# Mutating a minibinder against a GreA/GreB C-terminal domain protein

The target was a Bacteroidota protein containing a transcription elongation factor GreA/GreB C-terminal domain, and the binder was a 68-residue minibinder with three helices.

Target sequence: MKPIITRTDYDTLRNTIMFLPPMQKTKEVQLLFEELQSGDLISDSEIKPDVIRLNSYFEVEDEKTKKVLGYTITLPNDANLQEKKISVLSPLGIALIGFSEGMLVDCALPAGNKKLKILKVEN

Starting binder sequence: EDFAADLIEEVLYITPNPGNEPEIFRFIIRRLEENGEPAALALRIFLAVRRRWRRWRRSEDGYRRRRR

Modelled complex:
């Protein structure tokens, strides 16, 4: 299943990634950008409210441990760990952007191989 | 007890490729203080996070494709 992103968010992310310092243009960031290019690019008026996008609040469940985590995805410059605002380029942001409530995401992250169920998205 | 392991995992989820170690270290200290845990754990947690990021960077398999 391909990730869903608006034209506006795609353009914003493209510019953000383009101007990252070379040290921050990691393999994961490049793979995310390639995946978004192949995904479903839709208009702002067509995107459903259950899709994780820039500035979404989301909750996910680790299917093994049943622990639930909740964060807001932001641009890197807007991230604030104390406010639970995480960069879209964080491991969790990269794993989840463009996917919807009810999806089970199977991903390899620095924290390990994870199966994460998207419980809630608020836009 | 299990708090240190949970904090290591949380930091690994939410911090991008390590490049702002002072900010990460301050976050760890604050979380320990909020939960009444000894500040002495901060270095151990930070080093565990850094070790796992270093292993991740060396991995040939890096980021895997998202499940759909």
């Amino acid at each position: 299943m391909k990730p869903i992103i608006t034209r506006t968010d795609y353009d914003t992310l493209r510019n953000t990634i383009m101007f990252l310092p070379p040290m921050q243009k990691t393999k994961e960031v490049q793979l995310l950008f390639e995946e978004l290019q192949s995904g479903d690019l839709i208009s702002d008026s067509e995107i459903k409210p259950d899709v994780i996008r820039l500035n979404s609040y989301f909750e996910v469940e680790d299917e093994k441990t049943k622990k639930v985590l909740g964060y807001t995805i932001t641009l890197p410059n807007d991230a604030n760990l104390q406010e639970k605002k995480i960069s879209v380029l964080s491991p969790l942001g990269i794993a989840l952007i463009g996917f919807s409530e009810g999806m089970l995401v199977d991903c390899a992250l620095p924290a390990g191989n994870k199966k994460l169920k998207i419980l809630k998205v608020e836009n | 007890e299990d708090f240190a392991a949970d904090l290591i995992e949380e930091v690994l989820y939410i911090t991008p490729n390590p490049g702002n170690e002072p900010e990460i270290f301050r976050f760890i200290i604050r979380r320990l203080e909020e939960n009444g845990e000894p500040a002495a754990l901060a270095l151990r947690i930070f080093l565990a996070v850094r070790r796992r990021w270093r292993r991740w960077r060396r991995s040939e398999d890096g980021y895997r494709r998202r499940r759909r």

The target site combined nonpolar and aromatic residues on strands (L69, Y71, I86), loops (L81, P110, A111) and a helix (P91, L92) with charged residues such as E28, E35, K67 and K114. All structures and binding effects described here were predicted by a model, and experiments might show something different.

## E to K at position 10

In the binder's first helix, E10 formed a hydrogen bond with target Y71. With lysine in its place, the mutant was predicted to bind more weakly. K10 only grazed Y71, probably because lysine cannot accept a hydrogen bond from the tyrosine hydroxyl as glutamate can. The parent sequence kept E10.

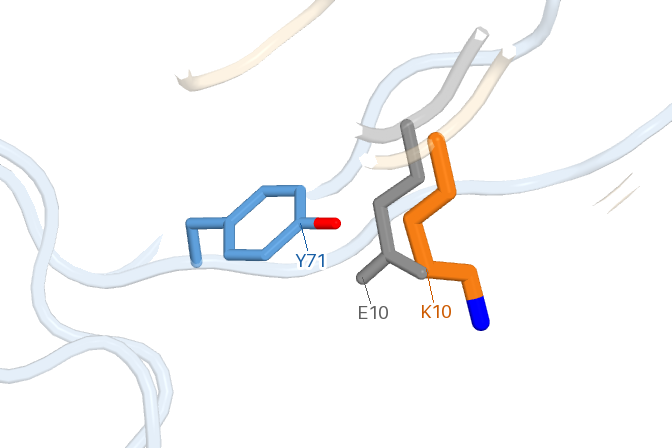
E to K at position 10 beside target Y71, with the old side chain in gray, the new one in orange and target residues in blue. The close-ups each come from a single predicted structure, whose polar contacts are dashed; some don't hold up in repeat predictions, and the text doesn't count them.

## I to D at position 14 and E to R at position 23

Binder I14 packed against target Y71, L81 and I86, while loop residue E23 brushed L81. Predicted affinity fell when both were replaced, and the pair was dropped. D14 retained only L81, R23 made no lasting contact, and binder E10 lost its hydrogen bond. A charge in a hydrophobic patch was the likely cost, although neither mutation was tested alone.

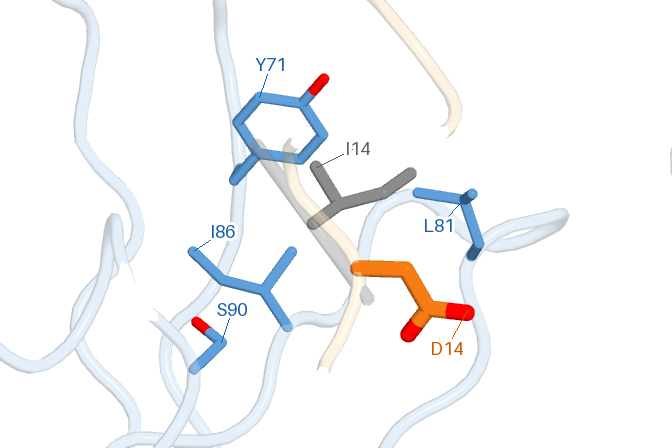
I to D at position 14, with target Y71, L81, I86 and S90.

## Y to A at position 13

Binder Y13 lay against target L69, L92, L109, A111 and K114, and its backbone was hydrogen bonded to that of L92. Truncation to alanine was predicted to be tolerated, without a gain, so the parent sequence stood. A13 lost the packing but kept the backbone bond. New contacts from binder E9, E10 and T15 may have compensated for the missing ring.

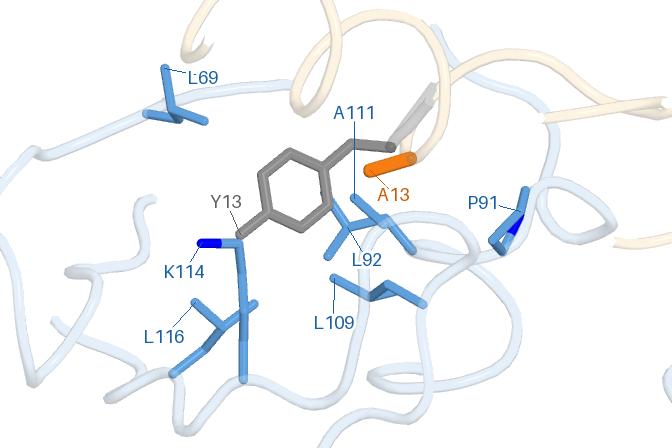
Y to A at position 13, with target L69, P91, L92, L109, A111, K114 and L116.

## D to N at position 6

D6, in the binder's first helix, formed a salt bridge with target K67. Asparagine left predicted affinity about the same and was not adopted. The neutral N6 scarcely reached K67, while binder R66 gained a salt bridge to target D106. Either the original bridge contributed little or the new one offset its loss.

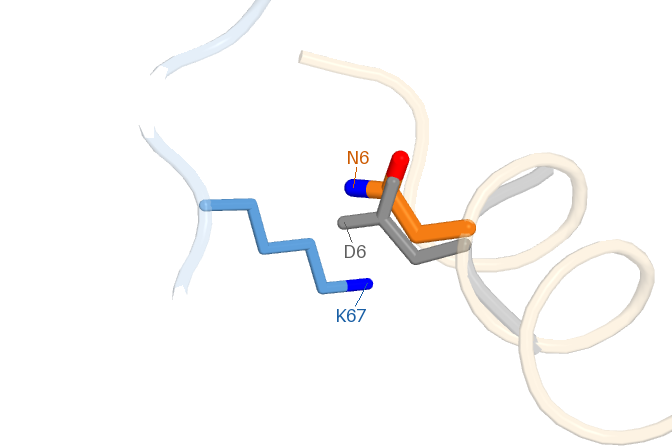
D to N at position 6, with target K67.

## E to K at position 10 and I to L at position 14

This mutant altered two binder residues that met target Y71: E10 through its hydrogen bond and I14 through packing. It was predicted to bind far more weakly and was discarded. L14 still contacted target Y71, L81 and I86, but K10 had no stable partner, and binder Y13 lost its backbone bond to target L92. The loss exceeded that from K10 alone, suggesting that leucine's different branching fitted less well, at least alongside lysine.

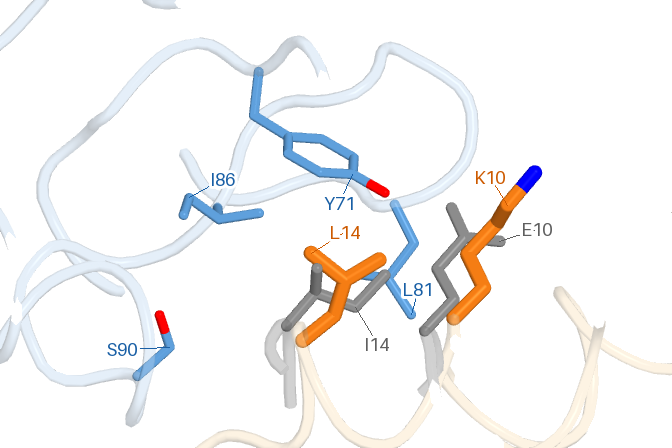
I to L at position 14 and E to K at position 10, with target Y71, L81, I86 and S90.

## L to Y at position 12 and R to S at position 68

Binder L12 rested on target P110 and A111, whereas the terminal R68 had no persistent contact. The pair was computed to be strongly unfavorable and was rejected. Y12 touched the same two residues and S68 stayed free, but binder Y13 lost target A111, and binder W56 lost its hydrogen bond to target E28. The larger ring may have displaced its neighbors, though an effect of S68 could not be excluded.

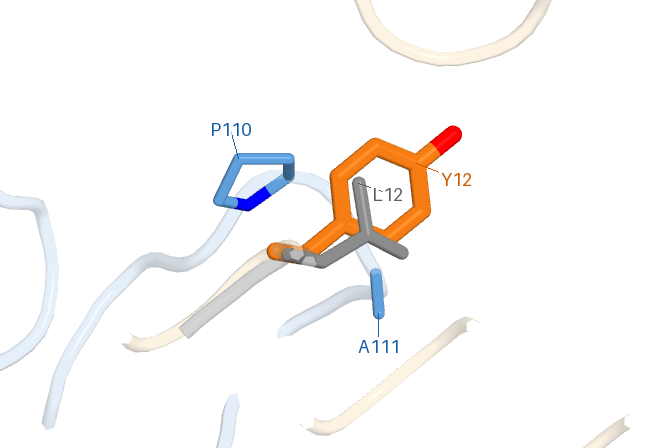
L to Y at position 12, with target P110 and A111.

## L to N at position 12

Here the binder leucine facing target P110 and A111 became a polar residue of similar size. Predicted affinity fell, and L12 was retained. N12 packed against P110 alone, and binder Y13 no longer packed against target L92. An amide was probably a poorer match for this nonpolar loop surface.

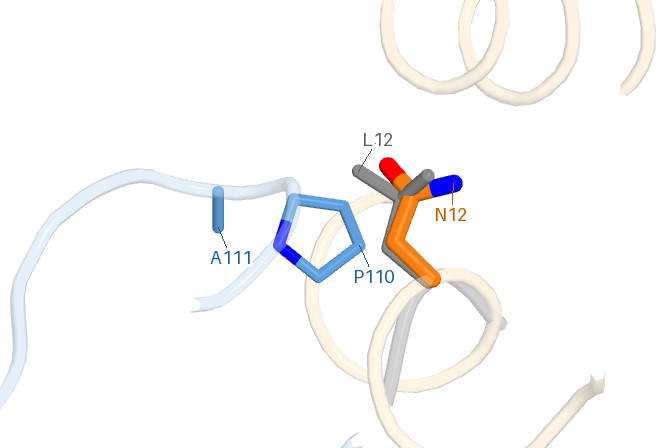
L to N at position 12, with target P110 and A111.

## L to E at position 12

Glutamate placed a charge where binder L12 had covered target P110 and A111. The mutation was predicted to be severely damaging and was not kept. E12 contacted both residues and added a hydrogen bond to the A111 backbone, while the contacts of binder W53 and W56 rearranged. That bond probably could not repay the cost of stripping water from a carboxylate.

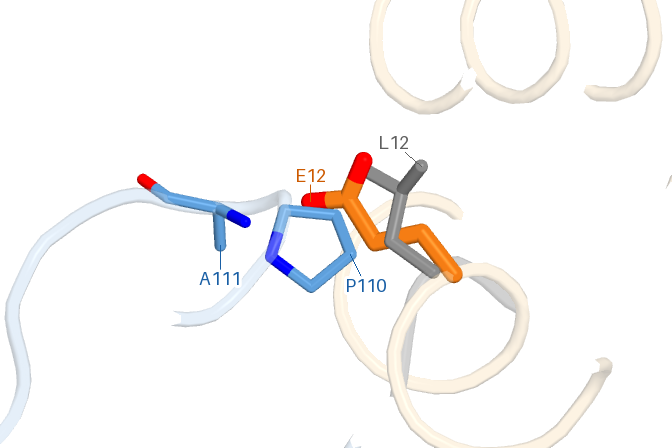
L to E at position 12, with target P110 and A111.

## G to F at position 62

G62, in the binder's tail, made only glancing contact with target A108. Phenylalanine was computed to be roughly neutral, and the parent sequence was unchanged. F62 packed against target K27 and L31, so the added contacts alone did not explain the outcome.

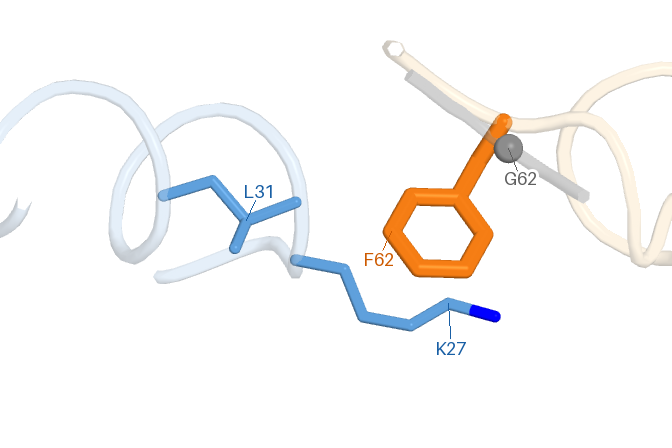
G to F at position 62, with target K27 and L31.

## E to Q at position 1 and E to G at position 23

Binder E1 had no regular partner, and E23 lay at the edge of target L81. The double mutant was predicted to bind more tightly and became the parent sequence. Q1 just reached target K67, G23 still only brushed L81, and binder Y63 lost packing with target E28 and I94. These contacts did not account for the gain. Reduced negative charge or a more flexible loop might have helped, but neither mutation could be credited separately.

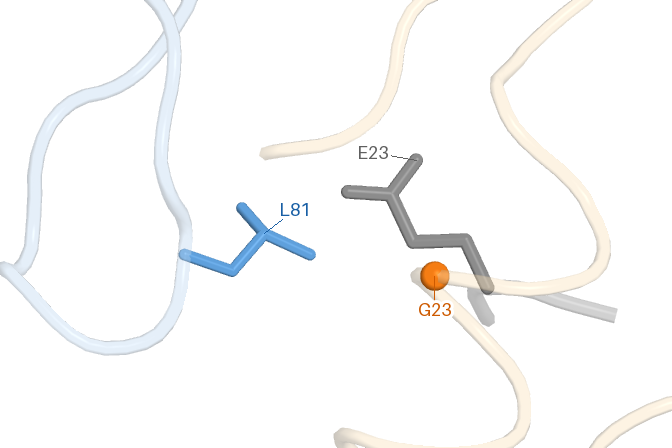
E to G at position 23, with target L81.

## R to E at position 30

In the new parent sequence, R30 of the second helix packed against target Q82 and hydrogen bonded to it. Reversing its charge made little difference to predicted affinity, and R30 stayed. E30 hardly touched Q82, suggesting that this contact was dispensable or was offset by new packing from binder D6, E9 and E10.

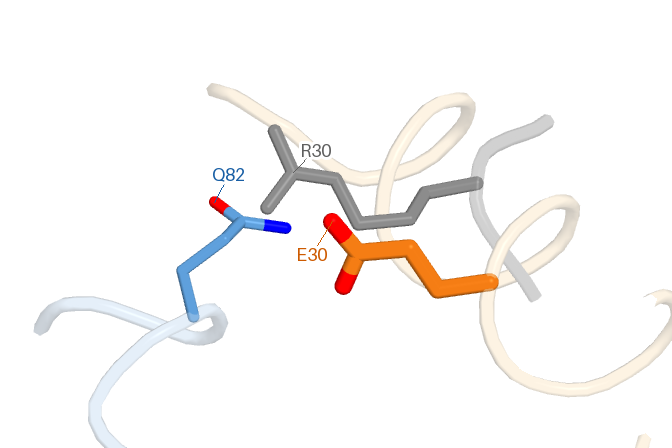
R to E at position 30, with target Q82.

## Y to A at position 13, in the Q1 and G23 background

Binder Y13 still contacted target L69, L92, L109, A111 and K114. When it was replaced by alanine in this background, predicted affinity rose, and the mutant became the parent sequence. A13 kept only the backbone bond to target L92. The binder shifted, bringing its E9 against target A111, its E10 against target L69 and its E21 against target L81. Removing the ring may have allowed a better seating, with a benefit that depended on the mutations at positions 1 and 23.

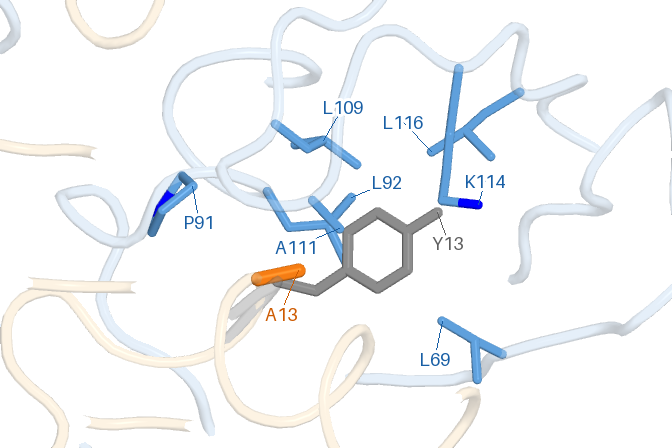
Y to A at position 13, with target L69, P91, L92, L109, A111, K114 and L116.

## P to A at position 16 and E to G at position 21

In the loop after the binder's first helix, P16 sat against target S87, L89 and S90, and E21 against target L81. Mutating both was computed to be unfavorable, so neither change was carried forward. A16 kept only S90, and G21 lost contact with the target. Reduced packing or a looser loop could have been responsible.

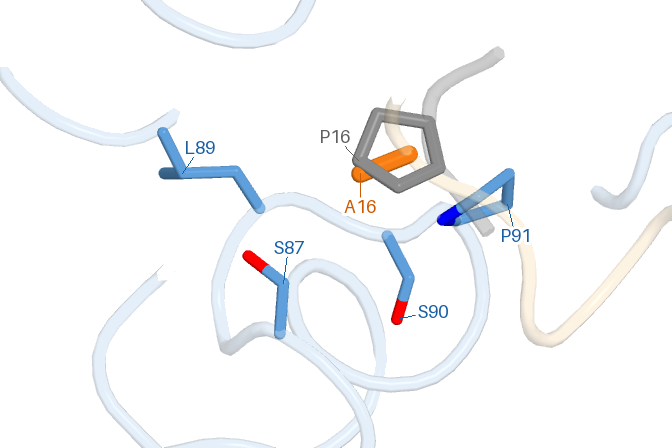
P to A at position 16, with target S87, L89, S90 and P91.

## P to A at position 16

This mutant changed only the binder proline that met target S87, L89 and S90. Predicted binding was about the same, and P16 remained. A16 lightly touched target L89, S90 and P91, while binder I24 gained packing with target L81. By inference, the preceding loss came from glycine at position 21, alone or together with A16.

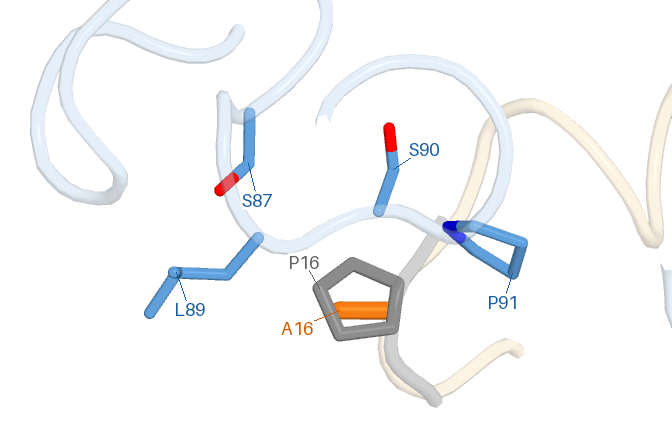
P to A at position 16, with target S87, L89, S90 and P91.

## A to Y at position 13 and E to V at position 21

Binder A13 made its backbone bond to target L92, and binder E21 leaned on target L81. With tyrosine and valine at these positions, predicted affinity fell sharply, and the parent sequence was retained. Y13 recovered its former packing, but the binder moved, V21 barely reached L81, and the backbone of binder G23 lost a hydrogen bond to target Q82. The ring probably undid the earlier seating, and valine may have added to the loss.

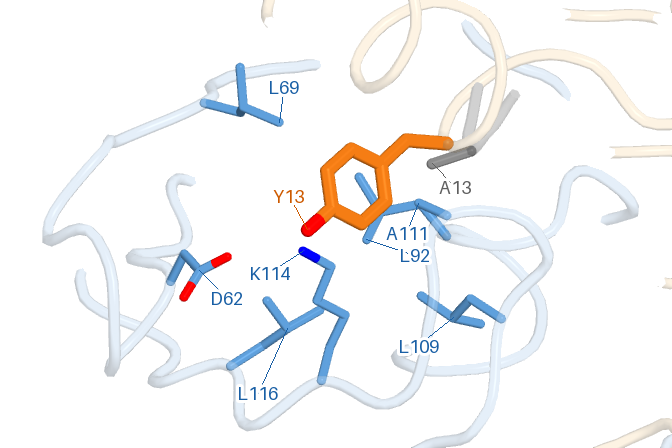
A to Y at position 13, with target D62, L69, L92, L109, A111, K114 and L116.

## P to A at position 16 and E to Q at position 60

Binder P16 contacted target S87, L89 and S90, while binder E60 had no consistent partner. The pair was predicted to be tolerated but brought no advantage and was not adopted. A16 skimmed target L89 and S90, and Q60 skimmed target K27 and E28. In a shifted pose, binder A13 met target L109 and binder R57 hydrogen bonded to the backbone of target M23, perhaps balancing the lost proline packing.

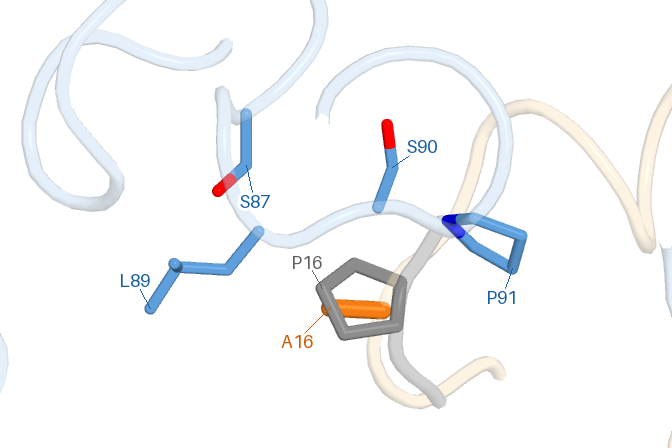
P to A at position 16, with target S87, L89, S90 and P91.

## The resulting design

The best design carried E to Q at position 1, Y to A at position 13 and E to G at position 23. It was predicted to bind far more tightly than the starting binder, and its interface was modelled with confidence.

Final binder sequence: QDFAADLIEEVLAITPNPGNEPGIFRFIIRRLEENGEPAALALRIFLAVRRRWRRWRRSEDGYRRRRR

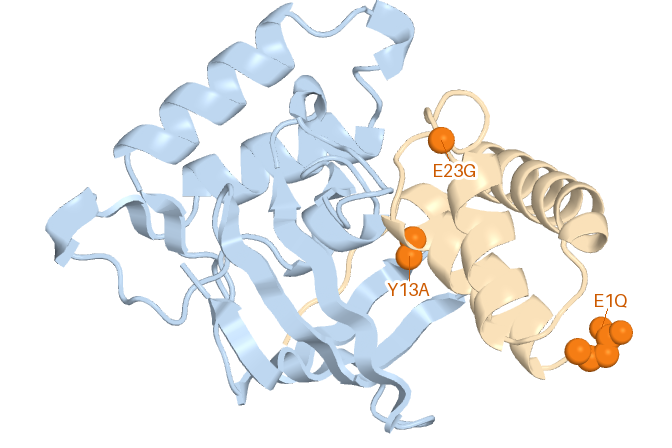
The whole final complex, with the target in pale blue, the binder in pale orange and side chains that differ from the start as orange spheres.

## What this target wants from a binder

The predictions favored an interface built on the binder's first helix. They preferred glutamate at position 10 to hydrogen bond with target Y71, and a medium-sized hydrophobic side chain, leucine, at position 12 against target P110. Isoleucine at position 14 suited target Y71, L81 and I86, although that evidence came from double mutants. Position 13 bonded to target L92 through its backbone, and a small alanine was preferred there once Q1 and G23 were present. In the following loop, paired mutations favored keeping binder E21 against target L81.

The changes to avoid, according to the predictions, were lysine at binder position 10 and polar or charged residues at position 12. Less certainly, they included tyrosine at 12, aspartate or leucine at 14, and glycine or valine at 21. Single mutations at positions 6, 16, 30 and 62 changed predicted affinity little, and extra contacts alone did not reliably raise it.